The target was ybaQ, a putative helix-turn-helix transcriptional regulator from Gammaproteobacteria.

Target sequence: MTRIRTRKPAHPGVVFKADVLDPLGLSVTAAAKAMGVSRKHLSLFVNGHASCSKDLALRIAKASGTSVASWLTMQSRYDVWEAEHSDNSRFASVQSLVEVAHV

The binder began as this nanobody: QVQLQESGGGLVQAGDSLRLSCTTSGSRVYILPVGWFRQAPGEEREFGASIRASGSTNYADSVKGRFTISRDNAKNTVYLQMNSLKAEDTAVYYCAAANDFGGDRPSDYNYWGQGTQVTVSS

Co-folded model of the target and the binder:
């Protein structure tokens, strides 16, 4: 039991393709039409390049019979991992509120 | 709304093989993760194997290499092929299905079959 490392959680779009679309034999195009979303947006999602919004989670849950909570939780876990492992230098100017309050 | 029925249990000799089946019925059963658990007398339910709709599998260390889980979505059936059976494999085997992604704990599953007895004599 030597090593603790943070594993990258699965992107919900990758899971959606692997566990819903592929077993059903559905193309991204057919799924996008059935779900009422643009093919471009769904393509970005299944390739891990777009987030699972509340709207998308509701559509996926309805279309696949899964829970909304599962899709949003999966997205949240992915976002936490990215926040902890991404370059966040664009936030370098964000000030400590504790410091601001003491001036 | 999801129902599961195990079959294929029985009495076999150590070293034999046996294939269990879990037939599922209800809506969307073909995309639910399915797991197999077992319970020996006086023991807690123990994880054996699981399979997701993607075909992704997970196995307990005690059965890895000897058991193979597979699924046939057209028949709404999940199989557990058990090879090189040992006396310690004697248990009631349960299949279970999850609304979400399953896991290796009984609490990860929402629907349960009634179980099928597997007895391995030495």
């Amino acid at each position: 039991m030597t090593r603790i490392r943070t594993r990258k959680p699965a992107h919900p779009g990758v899971v959606f393709k692997a566990d819903v679309l592929d077993p059903l034999g559905l193309s991204v195009t057919a799924a996008a039409k059935a779900m009422g979303v643009s093919r471009k947006h769904l393509s970005l999602f299944v390739n891990g390049h777009a987030s699972c919004s509340k709207d998308l989670a509701l559509r996926i849950a309805k279309a696949s019979g899964t829970s909304v909570a599962s899709w949003l939780t999966m997205q949240s876990r992915y976002d936490v991992w990215e926040a902890e492992h991404s370059d966040n230098s664009r936030f370098a100017s964000v000030q400590s509120l504790v410091e601001v309050a003491h001036v | 709304q999801v129902q599961l029925q195990e079959s294929g249990g029985g009495l076999v000799q150590a070293g034999d093989s046996l294939r269990l089946s879990c037939t599922t019925s209800g809506s969307r059963v073909y995309i639910l993760p399915v797991g197999w658990f077992r319970q020996a007398p006086g023991e807690e339910r123990e994880f054996g194997a699981s399979i997701r709709a993607s075909g992704s599998t997970n196995y307990a260390d005690s059965v890895k290499g000897r058991f193979t889980i597979s699924r046939d979505n057209a028949k709404n059936t999940v199989y557990l092929q058990m090879n090189s059976l040992k006396a310690e494999d004697t248990a009631v085997y349960y299949c279970a299905a999850a609304n979400d992604f399953g896991g290796d704990r009984p609490s990860d599953y929402n629907y349960w079959g009634q179980g099928t007895q597997v007895t391995v004599s030495s």

The site on the target combined helical residues (V15, A18, D19, V20, P23, L24, S64, S70, W71 and M74) with a loop (G65, T66 and S67). It offered nonpolar surface, several hydroxyls and an acidic side chain, and all three CDRs of the nanobody reached it. Numbering ran sequentially along each chain, without an antibody scheme. Structures and changes in binding alike came from computation, with nothing measured at the bench.

Round 1 changed the binder by S to L at position 54, D to T at position 100 and F to D at position 101. S54 had hydrogen-bonded to target D19, and D100 to target S67 and S70, while F101 had rested against target V15, S70, W71 and M74. The combination was predicted to be very harmful. No reliable pose emerged, plausibly because a charge had landed on nonpolar surface while hydrogen bonds were disturbed. The starting design remained the incumbent, the best so far and the basis for the next mutations.

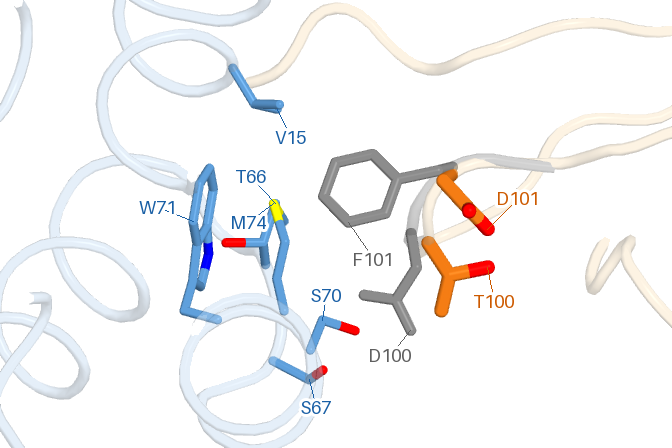
F to D at position 101 and D to T at position 100, overlaid on the earlier pose, with old side chains gray, new ones orange and target V15, S67, S70, W71 and M74 blue. Each close-up shows one of several predicted models, with close polar atoms joined by dashes; the description keeps to bonds found in a majority of the models.

Round 2 tried F to L at position 101, G to Y at position 103 and P to A at position 106. Of these CDR3 residues, only F101 had made steady contact, on the patch around target W71. The variant outperformed the start in silico and became the incumbent. L101 reached only target S70 and W71, but Y103 hydrogen-bonded to target S70, and D100 settled against target T66 and S67. A106 made no steady contact. The added interactions may have offset the smaller side chain at 101.

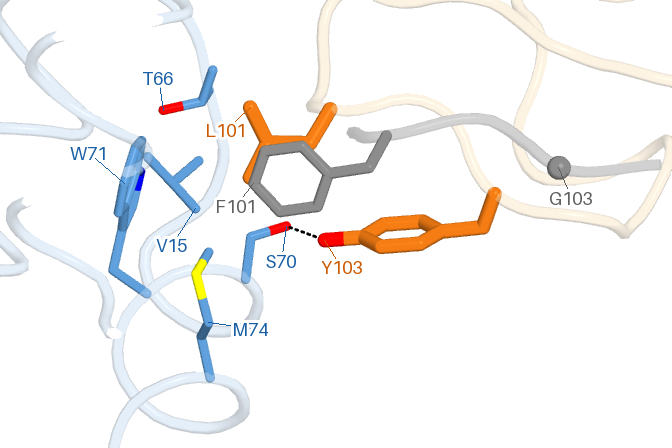
F to L at position 101 and G to Y at position 103, with target V15, S70, W71 and M74.

Round 3 paired Y to F at position 30, in CDR1, with L to R at position 101. Y30 had lain against target P23 and L24, and L101 against target S70 and W71. The pair underperformed badly in silico and could not be placed with confidence. Like aspartate earlier, charged arginine probably suited the nonpolar patch poorly, although the change at 30 may also have mattered.

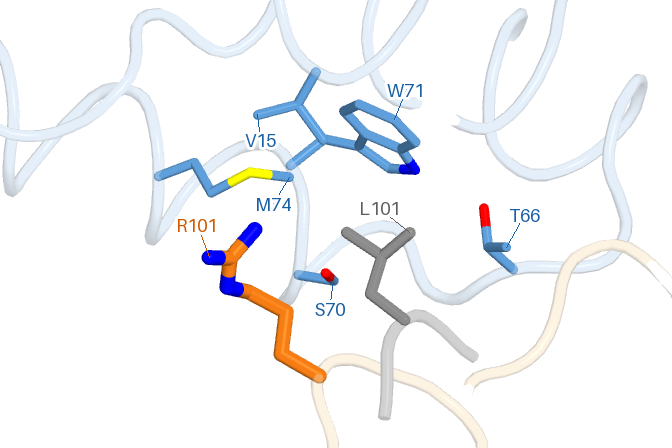
L to R at position 101, with target V15, S70, W71 and M74.

In round 4, Y to F at position 30 came with S to T at position 54, in CDR2. Y30 had touched target P23 and L24, while S54 had sat against target A18 and D19, with backbone and side-chain hydrogen bonds to the latter. These mutations were predicted to be very harmful, leaving no dependable pose. Threonine kept a hydroxyl, but its extra methyl may have crowded the target helix.

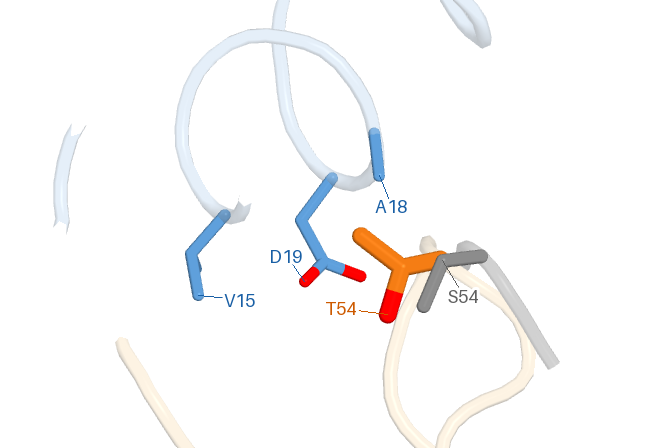
S to T at position 54, overlaid on the earlier pose, with target V15, A18 and D19.

Round 5 introduced R to N at position 52 and Y to H at position 103. R52, in CDR2, had formed a salt bridge with target D19, and Y103 a hydrogen bond with target S70. In silico, the variant greatly underperformed the incumbent. Its placement was uncertain, but a short, neutral asparagine could not supply the salt bridge, a likely cost.

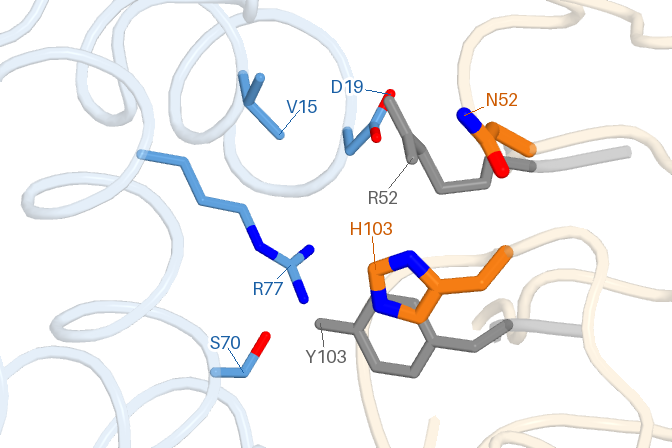
R to N at position 52 and Y to H at position 103, with target V15, D19, S70 and R77.

Round 6 tested S to R at position 54 and Y to F at position 103, whose old side chains had hydrogen-bonded to target D19 and S70, respectively. The predicted effect was strongly harmful, and no convincing complex formed. Arginine might have seemed a natural partner for aspartate, but its bulk perhaps outweighed its charge. The missing hydroxyl at 103 was another possible contributor.

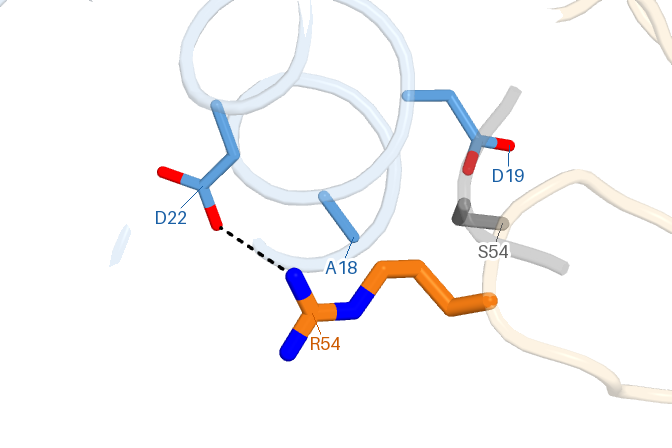
S to R at position 54, with target A18, D19 and D22.

Round 7 combined Y to L at position 30 with L to F at position 101. Y30 had contacted target P23 and L24, and L101 target S70 and W71. This design outperformed the incumbent in silico and replaced it. The restored F101 again reached target V15 and M74 as well, whereas L30 only grazed target P23. Binder I31 traded target P23 for S64, binder A53 regained target D19, and binder Y103 lost its hydrogen bond, which therefore looked dispensable. Fuller coverage by the aromatic ring was a plausible explanation, though neither mutation was tested alone.

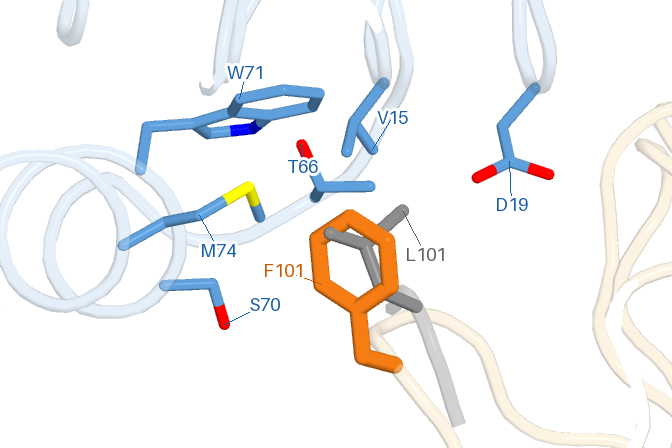
L to F at position 101, with target V15, S70, W71 and M74.

Round 8 brought L to F at position 30 and D to S at position 104. L30 had brushed target P23, and D104 had lacked a steady partner. Together they were predicted to be very harmful. Neither new residue held a contact, yet the binder shifted: its R28 lost a hydrogen bond to the backbone of target S64, and its S54 no longer nestled against target D19. The effect may have been indirect, through loop shape.

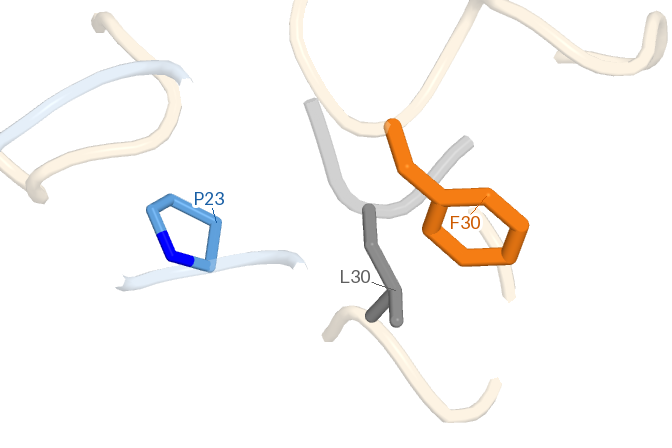
L to F at position 30, with target P23.

The mutations in round 9 were L to M at position 30, at the edge of target P23, and S to T at position 54, beside target A18 and D19. The variant underperformed severely in silico, with no trustworthy pose. A second setback involving threonine strengthened the suspicion that position 54 had little room for branching.

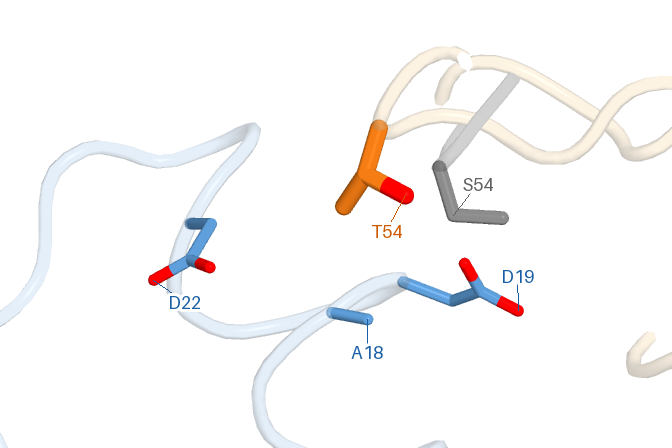
S to T at position 54, with target A18, D19 and D22.

Round 10 made R to N at position 52, D to T at position 100 and F to S at position 101. The old residues had engaged, in order, target D19, target T66, S67 and S70, and the patch around target W71. This set was predicted to be highly harmful. The binder found no clear placement, probably because it gave up a salt bridge, a hydrogen-bonding carboxylate and an aromatic ring at once.

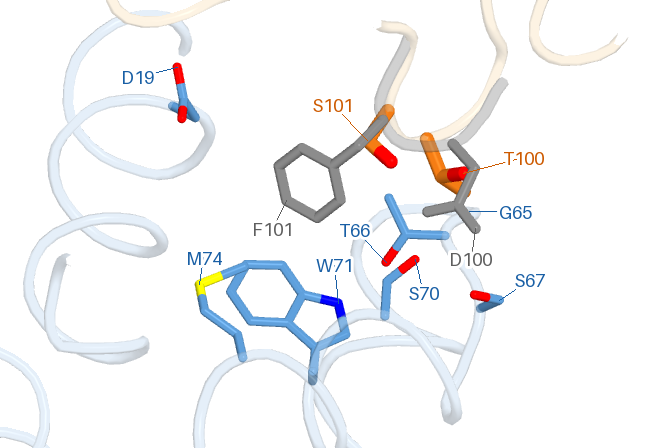
D to T at position 100 and F to S at position 101, overlaid on the earlier pose, with target T66, S67, S70, W71 and M74.

Round 11 involved V to F at position 34, in CDR1, and R to S at position 105, in CDR3. Neither old residue had touched the target steadily. The pair was predicted to be helpful and was carried forward in the new incumbent. F34 and S105 made no steady contact either, but binder I31 now also reached target V20. The contacts did not directly explain the gain, which may have reflected how the loops were supported.

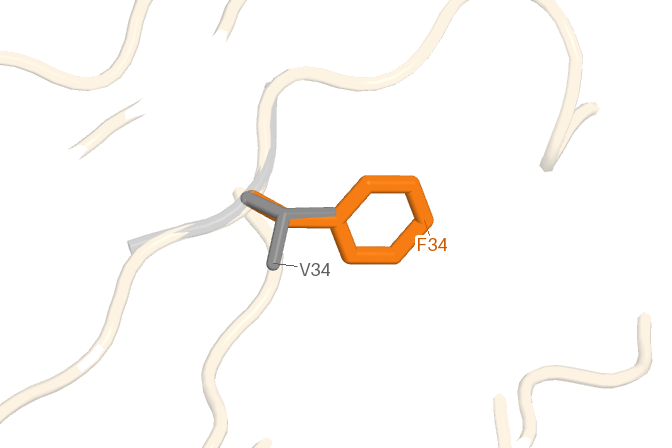
V to F at position 34, with no target residue near enough to draw.

Round 12 applied S to G at position 54 and D to P at position 100. S54 had touched target A18 and hydrogen-bonded to D19, while D100 had bonded to the backbone of target S67 and the hydroxyls of S67 and S70. The result underperformed by a wide margin in silico. G54 kept only the backbone bond to target D19, and P100 lay against target T66 and S70 without hydrogen bonds. Simple contact apparently could not replace the polar interactions.

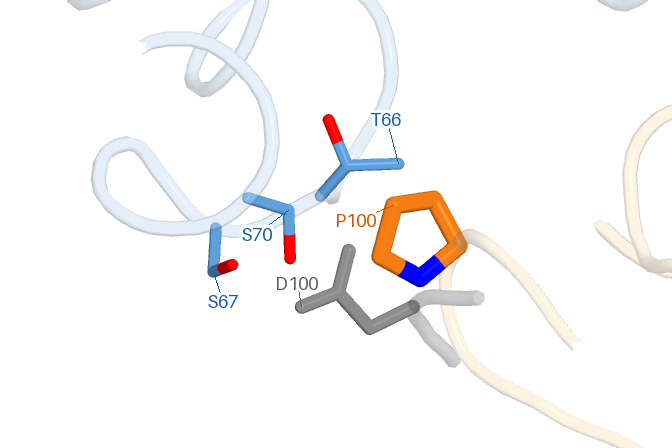
D to P at position 100, with target T66, S67 and S70.

Round 13 grouped R to K at position 28, I to F at position 31 and D to I at position 100. In CDR1, R28 had bonded to the backbone of target S64 and touched G65, and I31 had covered target V20, L24 and S64. D100 had held target S67 and S70. The trio was predicted to be very harmful. K28 kept only target G65, F31 retained its predecessor's partners, and I100 met target T66, S70, W71 and M74 without hydrogen bonding. The pose moved, giving binder D104 a salt bridge to target R7 but costing binder S54 a hydrogen bond to target D19. The lost bonds had probably helped to position the nanobody.

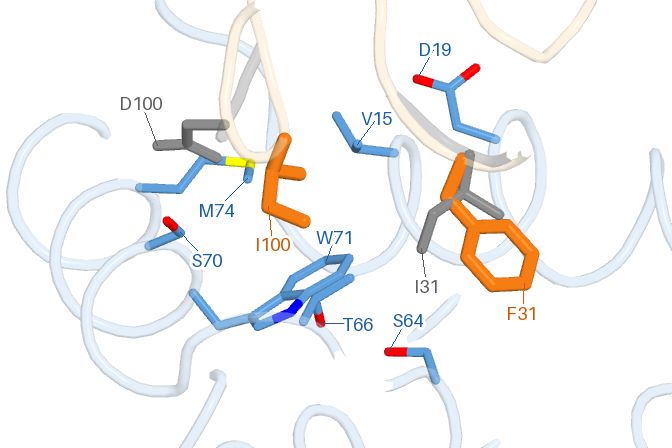
D to I at position 100 and I to F at position 31, with the old binder overlaid on the new pose near target S64, T66, S70, W71 and M74.

Round 14 used R to N at position 28 and A to I at position 53. R28 had engaged target S64 and G65, and A53 had fitted against target D19 and P23. The design underperformed heavily in silico and had no well-defined pose. Asparagine may have been too short to reach the backbone, or isoleucine too large to sit against the helix.

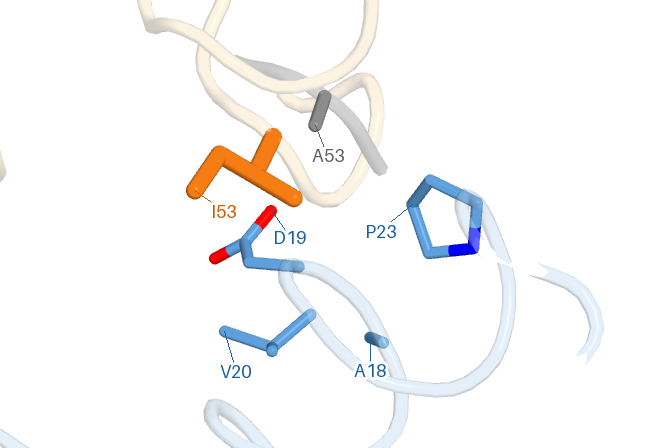
A to I at position 53, overlaid on the earlier pose, with target A18, D19, V20 and P23.

Round 15 altered CDR1 by R to L at position 28, L to D at position 30 and I to F at position 31. In the incumbent, R28 had met target S64 and G65, L30 target L24, and I31 target V20, L24 and S64. The changes were predicted to be severely harmful, and the pose was unresolved. Removing a hydrogen-bond donor and putting a charge beside a target leucine were both plausible causes.

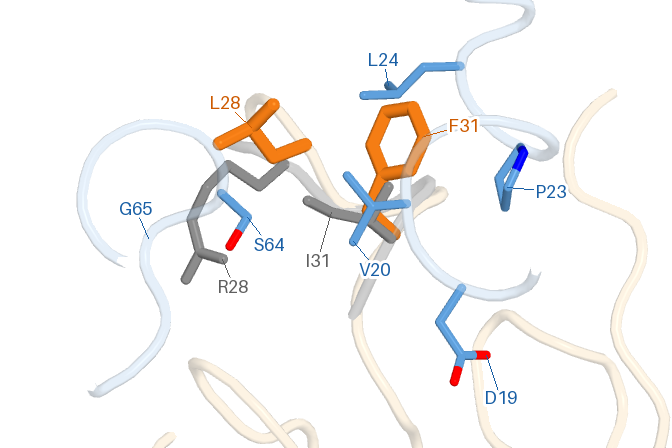
I to F at position 31 and R to L at position 28, overlaid on the earlier pose, with target V20, L24, S64 and G65.

Round 16 joined L to H at position 30 with two reversions, F to V at position 34 and A to P at position 106. Only L30 had made steady contact, with target L24. The variant markedly underperformed the incumbent in silico. H30 merely skimmed target P23, V34 and P106 held no contacts, and binder I31 lost target V20 and S64. Since the V20 contact had arrived together with F34, indirect support of CDR1 seemed possible, though unproven.

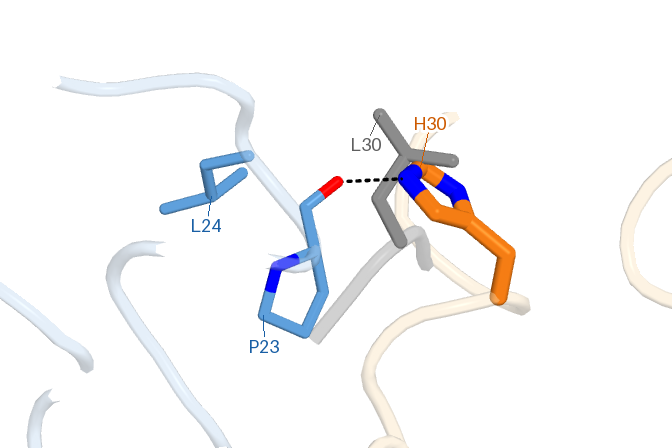
L to H at position 30, with target P23 and L24.

The best design overall came from round 11 and far outperformed the start in silico, with a confidently modelled interface. It carried Y to L at position 30, V to F at position 34, G to Y at position 103, R to S at position 105 and P to A at position 106.

Final sequence: QVQLQESGGGLVQAGDSLRLSCTTSGSRVLILPFGWFRQAPGEEREFGASIRASGSTNYADSVKGRFTISRDNAKNTVYLQMNSLKAEDTAVYYCAAANDFGYDSASDYNYWGQGTQVTVSS

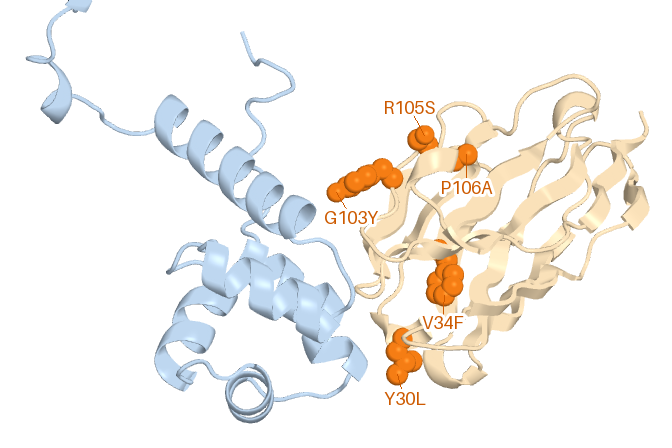
The whole final complex, with the target pale blue, the binder pale orange and side chains that differed from the start as orange spheres.

The predictions favored a binder that combined nonpolar coverage with well-placed polar groups. In CDR3, that meant phenylalanine at 101 for target V15, W71 and M74, with leucine tolerated in one combination, and aspartate at 100 for target S67 and S70. In CDR2, it meant surrounding target D19 with a positive R52, a small A53 and the compact hydroxyl of S54. In CDR1, it meant a long donor, R28, for the backbone of target S64, and aliphatic L30 and I31 for the surface around target V20 and L24. Binder F34, Y103, S105 and A106 accompanied the gains without steady contacts in the final complex.

The predictions disfavored designs with charged or small polar residues at 101, replacements for R28, R52, S54 or D100, extra bulk at 31 or 53, or F, M, D or H at 30. Because mutations always came in groups, each of these single-position preferences remained an inference.